# Tuning a minibinder against a YgiT-type zinc finger protein

The target was a YgiT-type zinc finger domain protein from Pelotomaculum.

Target sequence: MEVCPICDNPVKVIYKDYTVIRPVKQRYTVQNVKHIICDQCRETYFDNETTYYIGQELKRMKRADE

Starting binder: SESIWFRLREALIEKPDIISPEFKQMLKNVADNEDLAKQGIRIIIKRMLRKNSEKEVKEILEEVMSKKDVEEVFSELKKDGSFDALNQ

Modelled complex:
């Protein structure tokens, strides 16, 4: 079970879309992204695997727009 | 121009003994995603604030960036409500 990196309390996990809006009105949405949520700190985290995945998907979408 | 969040990310990755290896890896993984860079920095600062005063955290960050930039980082985090859960 993962814990909050700020307060060490247990977190909850949800899967939902992650959207980034770039300048010049470009919108990139990565589907079904693991969100780790600490209700105590009111923070949302992405673990290392998820952060890497988001990065790879954003690069792929950016190249497709070129 | 390069975002203050990317500049602080690079400095925290490069400077030894400011943040844990786990936080360095988190910052490395955000690459060129400014939203995740800001989020990672917010998490690190909020973790530091659990054990240190705001003054102490600012002094630590001044090892890797200017006082003006440190004040800008805190101003942006206070403006977007990042500290509301810690203070209230």
């Amino acid at each position: 079970m993962e814990v909050c990196p700020i307060c060490d309390n247990p977190v909850k996990v949800i899967y939902k879309d992650y959207t980034v809006i770039r300048p010049v009105k470009q919108r990139y949405t990565v589907q079904n992204v693991k969100h780790i949520i600490c209700d105590q700190c009111r923070e949302t985290y992405f673990d290392n695997e998820t952060t890497y995945y988001i990065g790879q998907e954003l690069k792929r979408m950016k190249r497709a727009d070129e | 121009s390069e975002s203050i969040w990317f500049r602080l990310r690079e400095a925290l990755i490069e400077k030894p003994d400011i943040i844990s290896p786990e936080f360095k890896q988190m910052l490395k993984n955000v690459a060129d995603n400014e939203d995740l860079a800001k989020q990672g920095i917010r998490i690190i600062i909020k973790r530091m604030l659990r054990k240190n005063s705001e003054k102490e955290v600012k002094e630590i960050l001044e090892e890797v960036m200017s006082k003006k930039d440190v004040e800008e980082v805190f101003s942006e985090l206070k403006k977007d409500g990042s500290f509301d859960a810690l203070n209230q």

Every structure and outcome here was computed, and no binding was measured.

## 1. Q25M/R42Q

In the starting binder, Q25 on helix 2 rested against target N48, and R42 on helix 3 formed a salt bridge with target E43. With both swapped, the design ranked worse, and the start remained the incumbent. The prediction could not place the binder reliably, so no new contacts could be read. Losing a polar group or a charge may have mattered, but this step could not separate them.

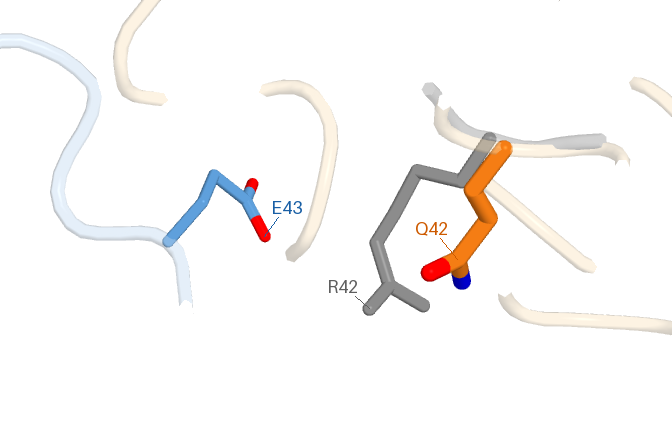
R42Q beside target E43, with the old side chain in gray, the new one in orange and the target in blue. Each close-up shows one of several predicted models, with close polar atoms joined by dashes; the text goes by what most predictions agree on, which may be fewer bonds.

## 2. N33S/R47K

Binder N33, in a loop, grazed target Y18, V20, I54 and L58. R47, on helix 3, hydrogen-bonded to the backbone of target P5 and I6, leaned on I6 and paired with D8. The variant ranked about the same and was set aside. S33 only brushed L58, while K47 kept just the bond to P5, suggesting that arginine's other contacts were dispensable.

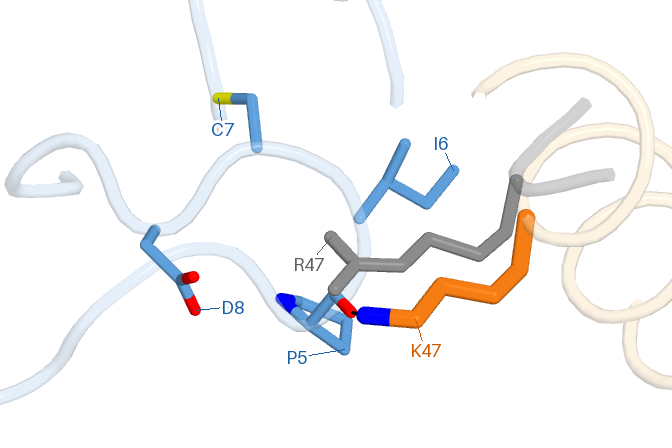
R47K with target P5, I6, C7 and D8.

## 3. G40H

Binder G40, on helix 3, had no side chain and no lasting contact with the target. Histidine here ranked better and became the incumbent. H40 hydrogen-bonded to target T51. Elsewhere, binder M26 settled against target N48, and binder V30 left T51. The ring probably helped by carrying a polar group across a gap that glycine left empty.

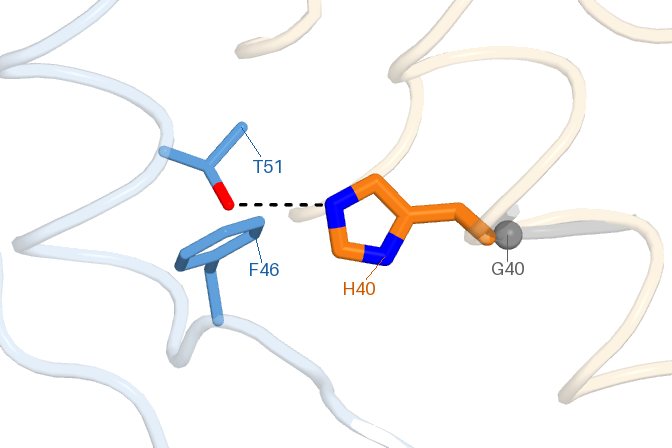
G40H with target F46 and T51.

## 4. I43V/R47K

Both swaps lay on binder helix 3. I43 sat against target P5, I6 and Y45, while R47 engaged the P5 backbone, I6 and D8. The pair ranked better and was carried forward.

V43 touched target I6, E43 and Y45, and K47 retained only the P5 bond. Binder H40 now met target F46, and binder K46 bonded to the backbone of target C41. Smaller side chains may have let the helix seat differently. R47K had brought no gain in step 2, which pointed toward valine, but neither swap was tested alone.

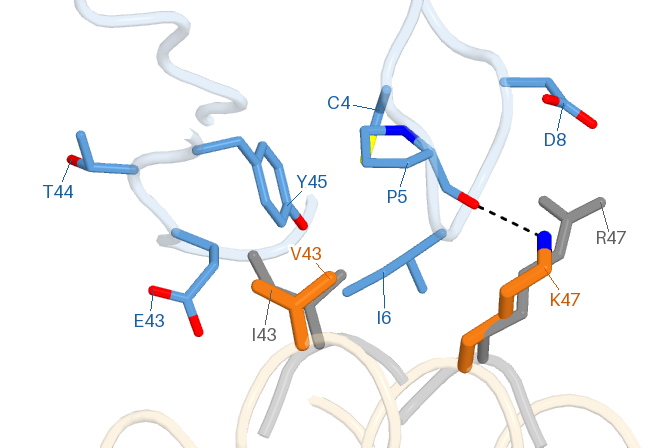
I43V/R47K with target P5, I6, D8, E43, Y45 and their neighbors.

## 5. N29A

On binder helix 2, N29 hydrogen-bonded to target N48 and lay against T51 and Y52. The alanine version ranked far worse, leaving the incumbent in place. A29 reached only T51, and binder Q25 also lost touch with N48. A methyl group has neither asparagine's reach nor its ability to hydrogen-bond, which likely loosened the fit against this target helix.

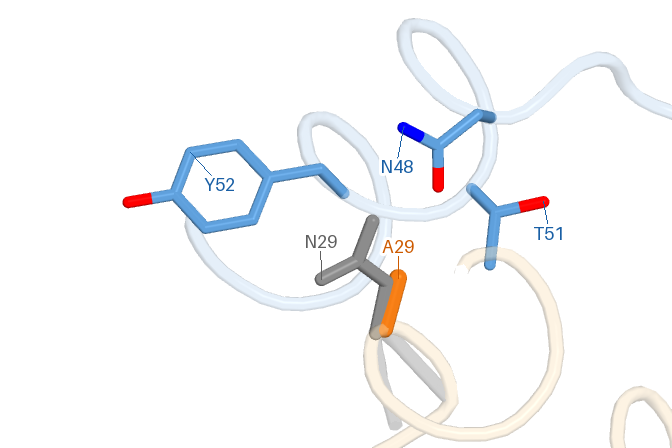
N29A with target N48, T51 and Y52.

## 6. D32S/R50E

The binder's loop residue D32 formed a salt bridge with target K62, and R50 on helix 3 lay over target I6 and C7. This combination ranked far worse and was dropped. No dependable bound arrangement emerged. The swaps removed a charge pair and put an acid near the target's D8 and E43 region, and either could have been responsible.

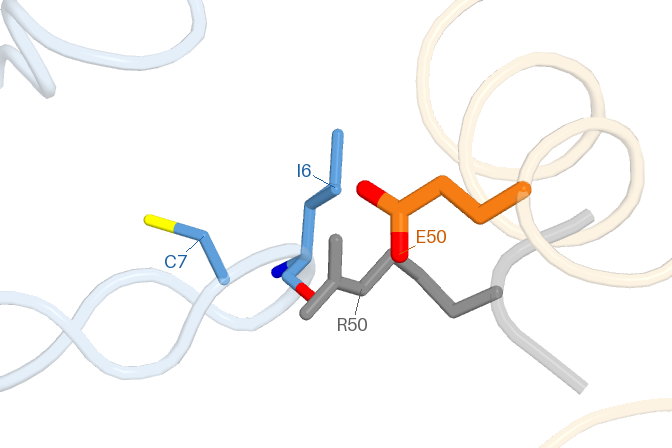
R50E with target I6 and C7.

## 7. M26N

Binder M26, on helix 2, simply rested on target N48. With asparagine the design ranked better and took over as incumbent. N26 kept that contact and added hydrogen bonds to target Y45 and to the side chain and backbone of N48. Binder F23 also came against target P5, although binder N29 gave up a bond to N48. A short amide, able to donate and accept hydrogen bonds, seemed to match these polar groups better than methionine did.

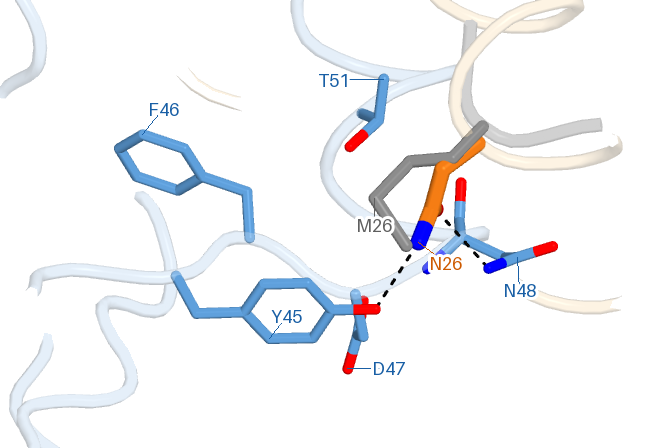
M26N with target Y45, F46, D47, N48 and T51.

## 8. R50F

Binder R50 still covered target I6 and C7 from helix 3. Phenylalanine made no real difference to the ranking, and arginine stayed. F50 covered the same residues, so the position apparently supplied surface to lean on and did not need a positive charge.

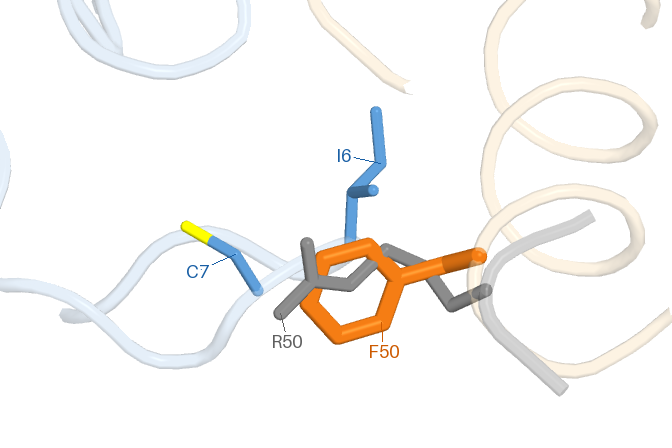
R50F with target I6 and C7.

## 9. F6L/L49M

Neither F6 on binder helix 1 nor L49 on helix 3 touched the target consistently. The result ranked level with the incumbent, which was retained. L6 and M49 made no stable contact either, as might be expected for hydrophobic exchanges away from the contact surface.

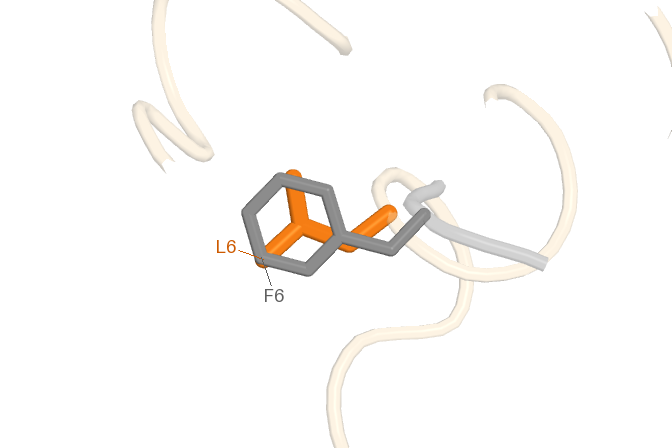
F6L, with no target residue close enough to be drawn.

## 10. N26W

Binder N26 was hydrogen-bonded to target Y45 and N48. Tryptophan ranked far worse and was rejected. W26 bonded to the backbone of target F46 and still touched N48, but the bonds to Y45 and the N48 backbone were gone. Binder Q25 slipped off N48, and binder Q39 off F46. The large ring probably could not reproduce the amide's geometry and disturbed its neighbors.

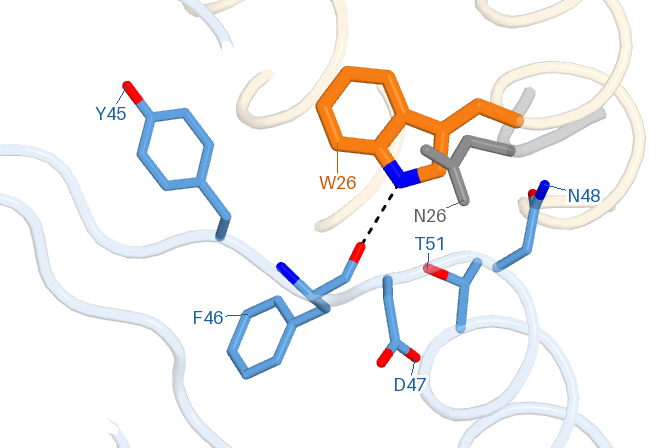
N26W with target Y45, F46, D47, N48 and T51.

## 11. H40A

In the incumbent, binder H40 leaned on target Y45 and hydrogen-bonded to T51. Alanine ranked worse, so histidine remained. A40 made no persistent contact, and binder N26 lost its bonds to Y45 and the N48 backbone. Together with step 3, this suggested that the position needed enough reach to meet the target, and that histidine might also support the network around N26.

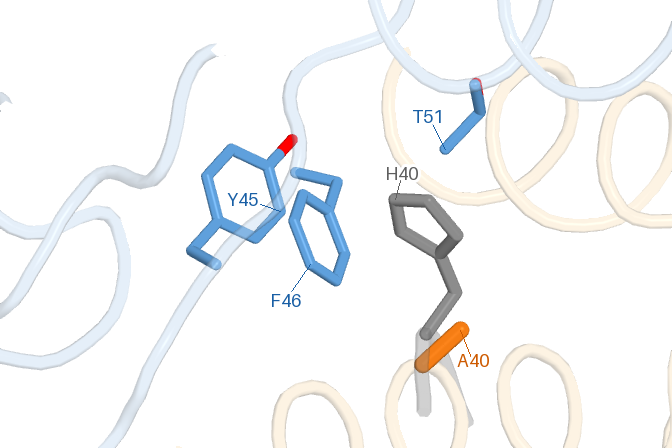
H40A with target Y45, F46 and T51.

## 12. R42Q

This swap from step 1 returned by itself, at the binder arginine that paired with target E43. The ranking was essentially unchanged, and the swap was not kept. Q42 still lay against E43 and hydrogen-bonded to it, so a neutral polar partner appeared sufficient. That cast suspicion on Q25M in step 1, although the surrounding design had since changed.

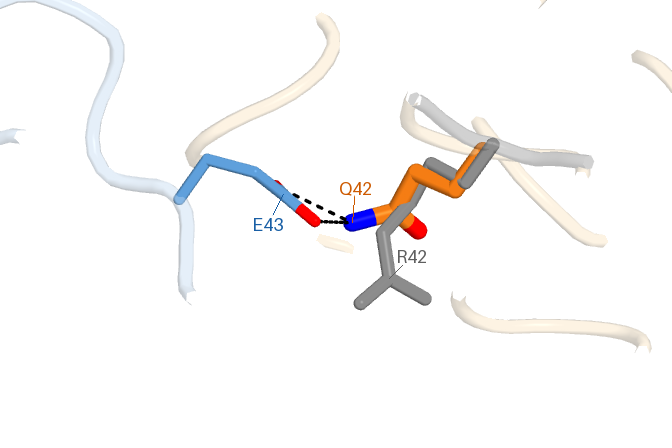
R42Q with target E43.

## 13. F23Y

Binder F23, on helix 2, rested on target P5. Adding a hydroxyl gave a design that ranked worse, and the incumbent stood. Y23 scarcely reached P5, and binder K47 lost contact with target I6. The hydroxyl may have been hard to accommodate beside this nonpolar stretch of target loop.

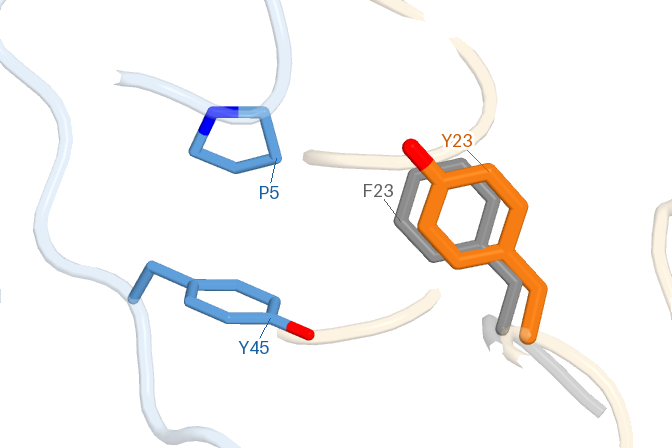
F23Y with target P5 and Y45.

## 14. L36N

From binder helix 3, L36 nestled against target F46, T51 and I54. Asparagine ranked about even with it and was not adopted. N36 only skimmed Y18, F46 and T51, while binder A31 and H40 gained contacts with target G55 and T51, respectively. These may have compensated, but the contacts did not clearly explain why losing hydrophobic packing cost so little.

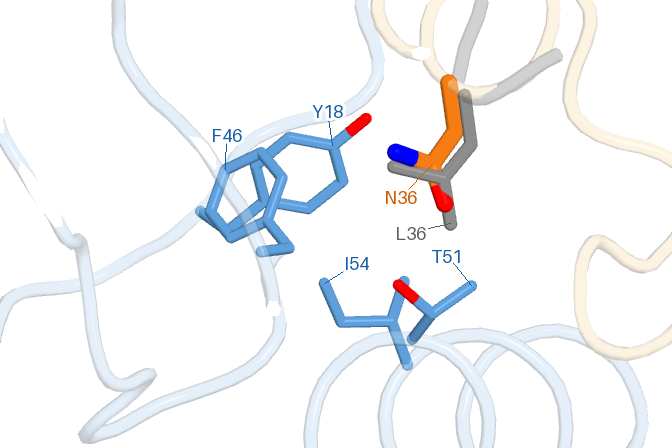
L36N with target Y18, F46, T51 and I54.

## 15. A31V/N33D

Both positions lay in the loop between binder helices 2 and 3. A31 had no regular partner, and N33 touched target L58. The double swap ranked better and became the new incumbent.

V31 lay against target G55 and K59, while D33 hydrogen-bonded to target Y18 and touched V20. Binder F6 and D32 met target P23, and binder E34 formed a backbone-to-backbone hydrogen bond with target R22. Valine plausibly filled the space over a glycine, and a carboxylate is a good acceptor for a tyrosine hydroxyl. The interface spread along this edge, but the gain could not be assigned to either swap.

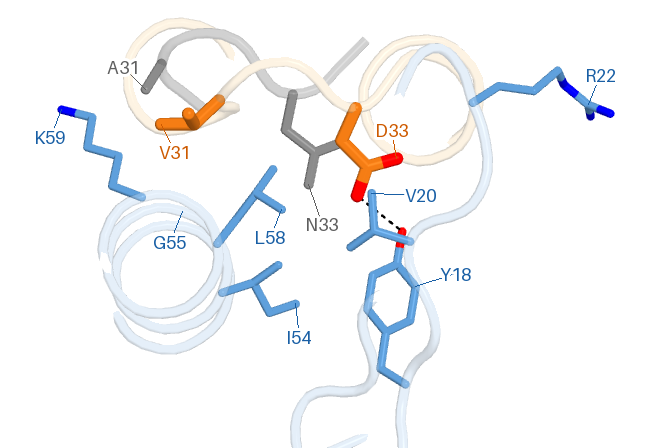
A31V/N33D with target Y18, V20, R22, I54, G55, L58 and K59.

## 16. N26H

Binder N26 again started out bonded to target Y45 and N48. The histidine variant ranked far worse and was discarded. H26 touched N48 without any hydrogen bond, and binder F6 and F23 lost target P23 and P5, respectively. Polarity alone was apparently not enough, perhaps because the ring held its donor and acceptor in unsuitable places.

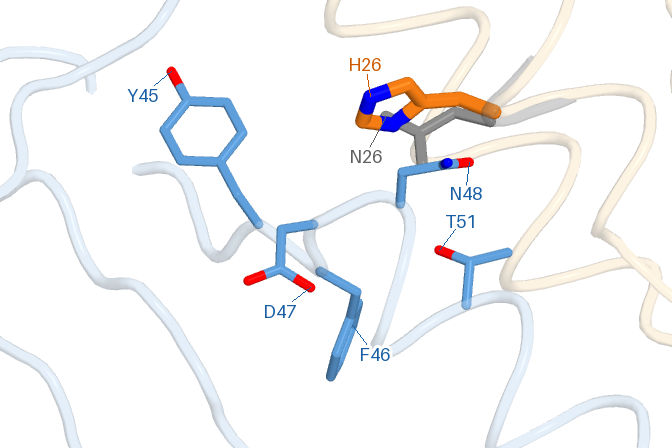
N26H with target Y45, F46, D47, N48 and T51.

## 17. N26S/E34R

Here the swap at binder N26, partner of target Y45 and N48, came with one at E34, which lay against target R22 and bonded to its backbone from the start of helix 3. Together they ranked far worse, and the incumbent held. S26 bonded to N48 but not to Y45, and R34 had no sustained contact. Binder F6 and D32 also left target P23. Serine may have been too short, or the new arginine may have been repelled by R22; the step did not distinguish these.

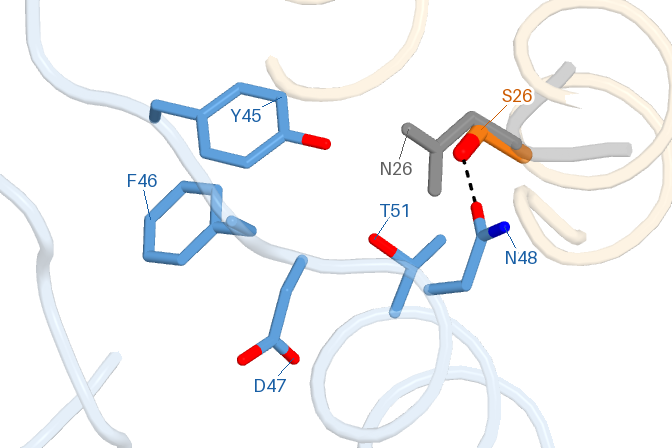
N26S/E34R with target Y45, F46, D47, N48 and T51.

## The resulting design

The best design came from step 15 and carried M26N/A31V/N33D/G40H/I43V/R47K. It ranked far better than the start, and its interface was predicted with confidence.

Final binder: SESIWFRLREALIEKPDIISPEFKQNLKNVVDDEDLAKQHIRVIIKKMLRKNSEKEVKEILEEVMSKKDVEEVFSELKKDGSFDALNQ

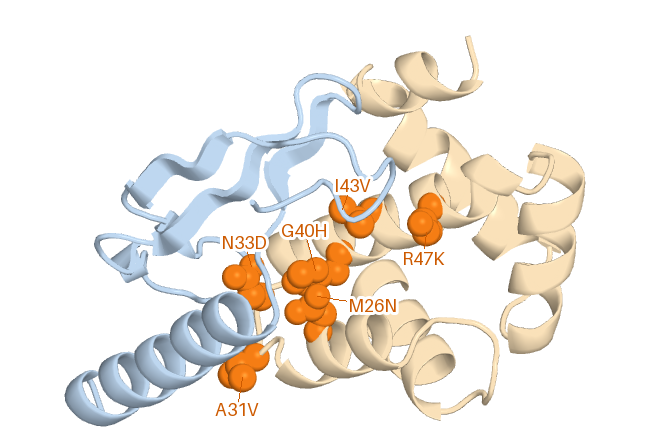
The whole final complex, with the target in pale blue, the binder in pale orange and the side chains that differ from the start as orange spheres.

## What this target wants from a binder

The predictions favored, above all, well-fitted polar side chains facing target Y45, N48 and T51. That meant asparagine at binder positions 26 and 29 and histidine at 40. Methionine, tryptophan and histidine all ranked below asparagine at 26, and trimming 29 or 40 to alanine was costly.

Around target P5, I6 and C7, they favored mostly nonpolar contact: phenylalanine rather than tyrosine at binder 23, valine at 43 in company with lysine at 47, and a large side chain at 50, either arginine or phenylalanine. At the other edge, binder V31 and D33 were favored as a pair, reaching target G55 and K59 and target Y18 and V20, respectively.

Some conspicuous contacts were negotiable. Glutamine served as well as arginine at binder 42, and 36 tolerated asparagine. Q25M, D32S, R50E, N26S and E34R appeared only in pairs that ranked worse, so their individual costs remained unknown. Until those are separated, the predictions support keeping binder Q25, retaining the acids at 32 and 34 near target K62 and R22, and avoiding an acid at 50.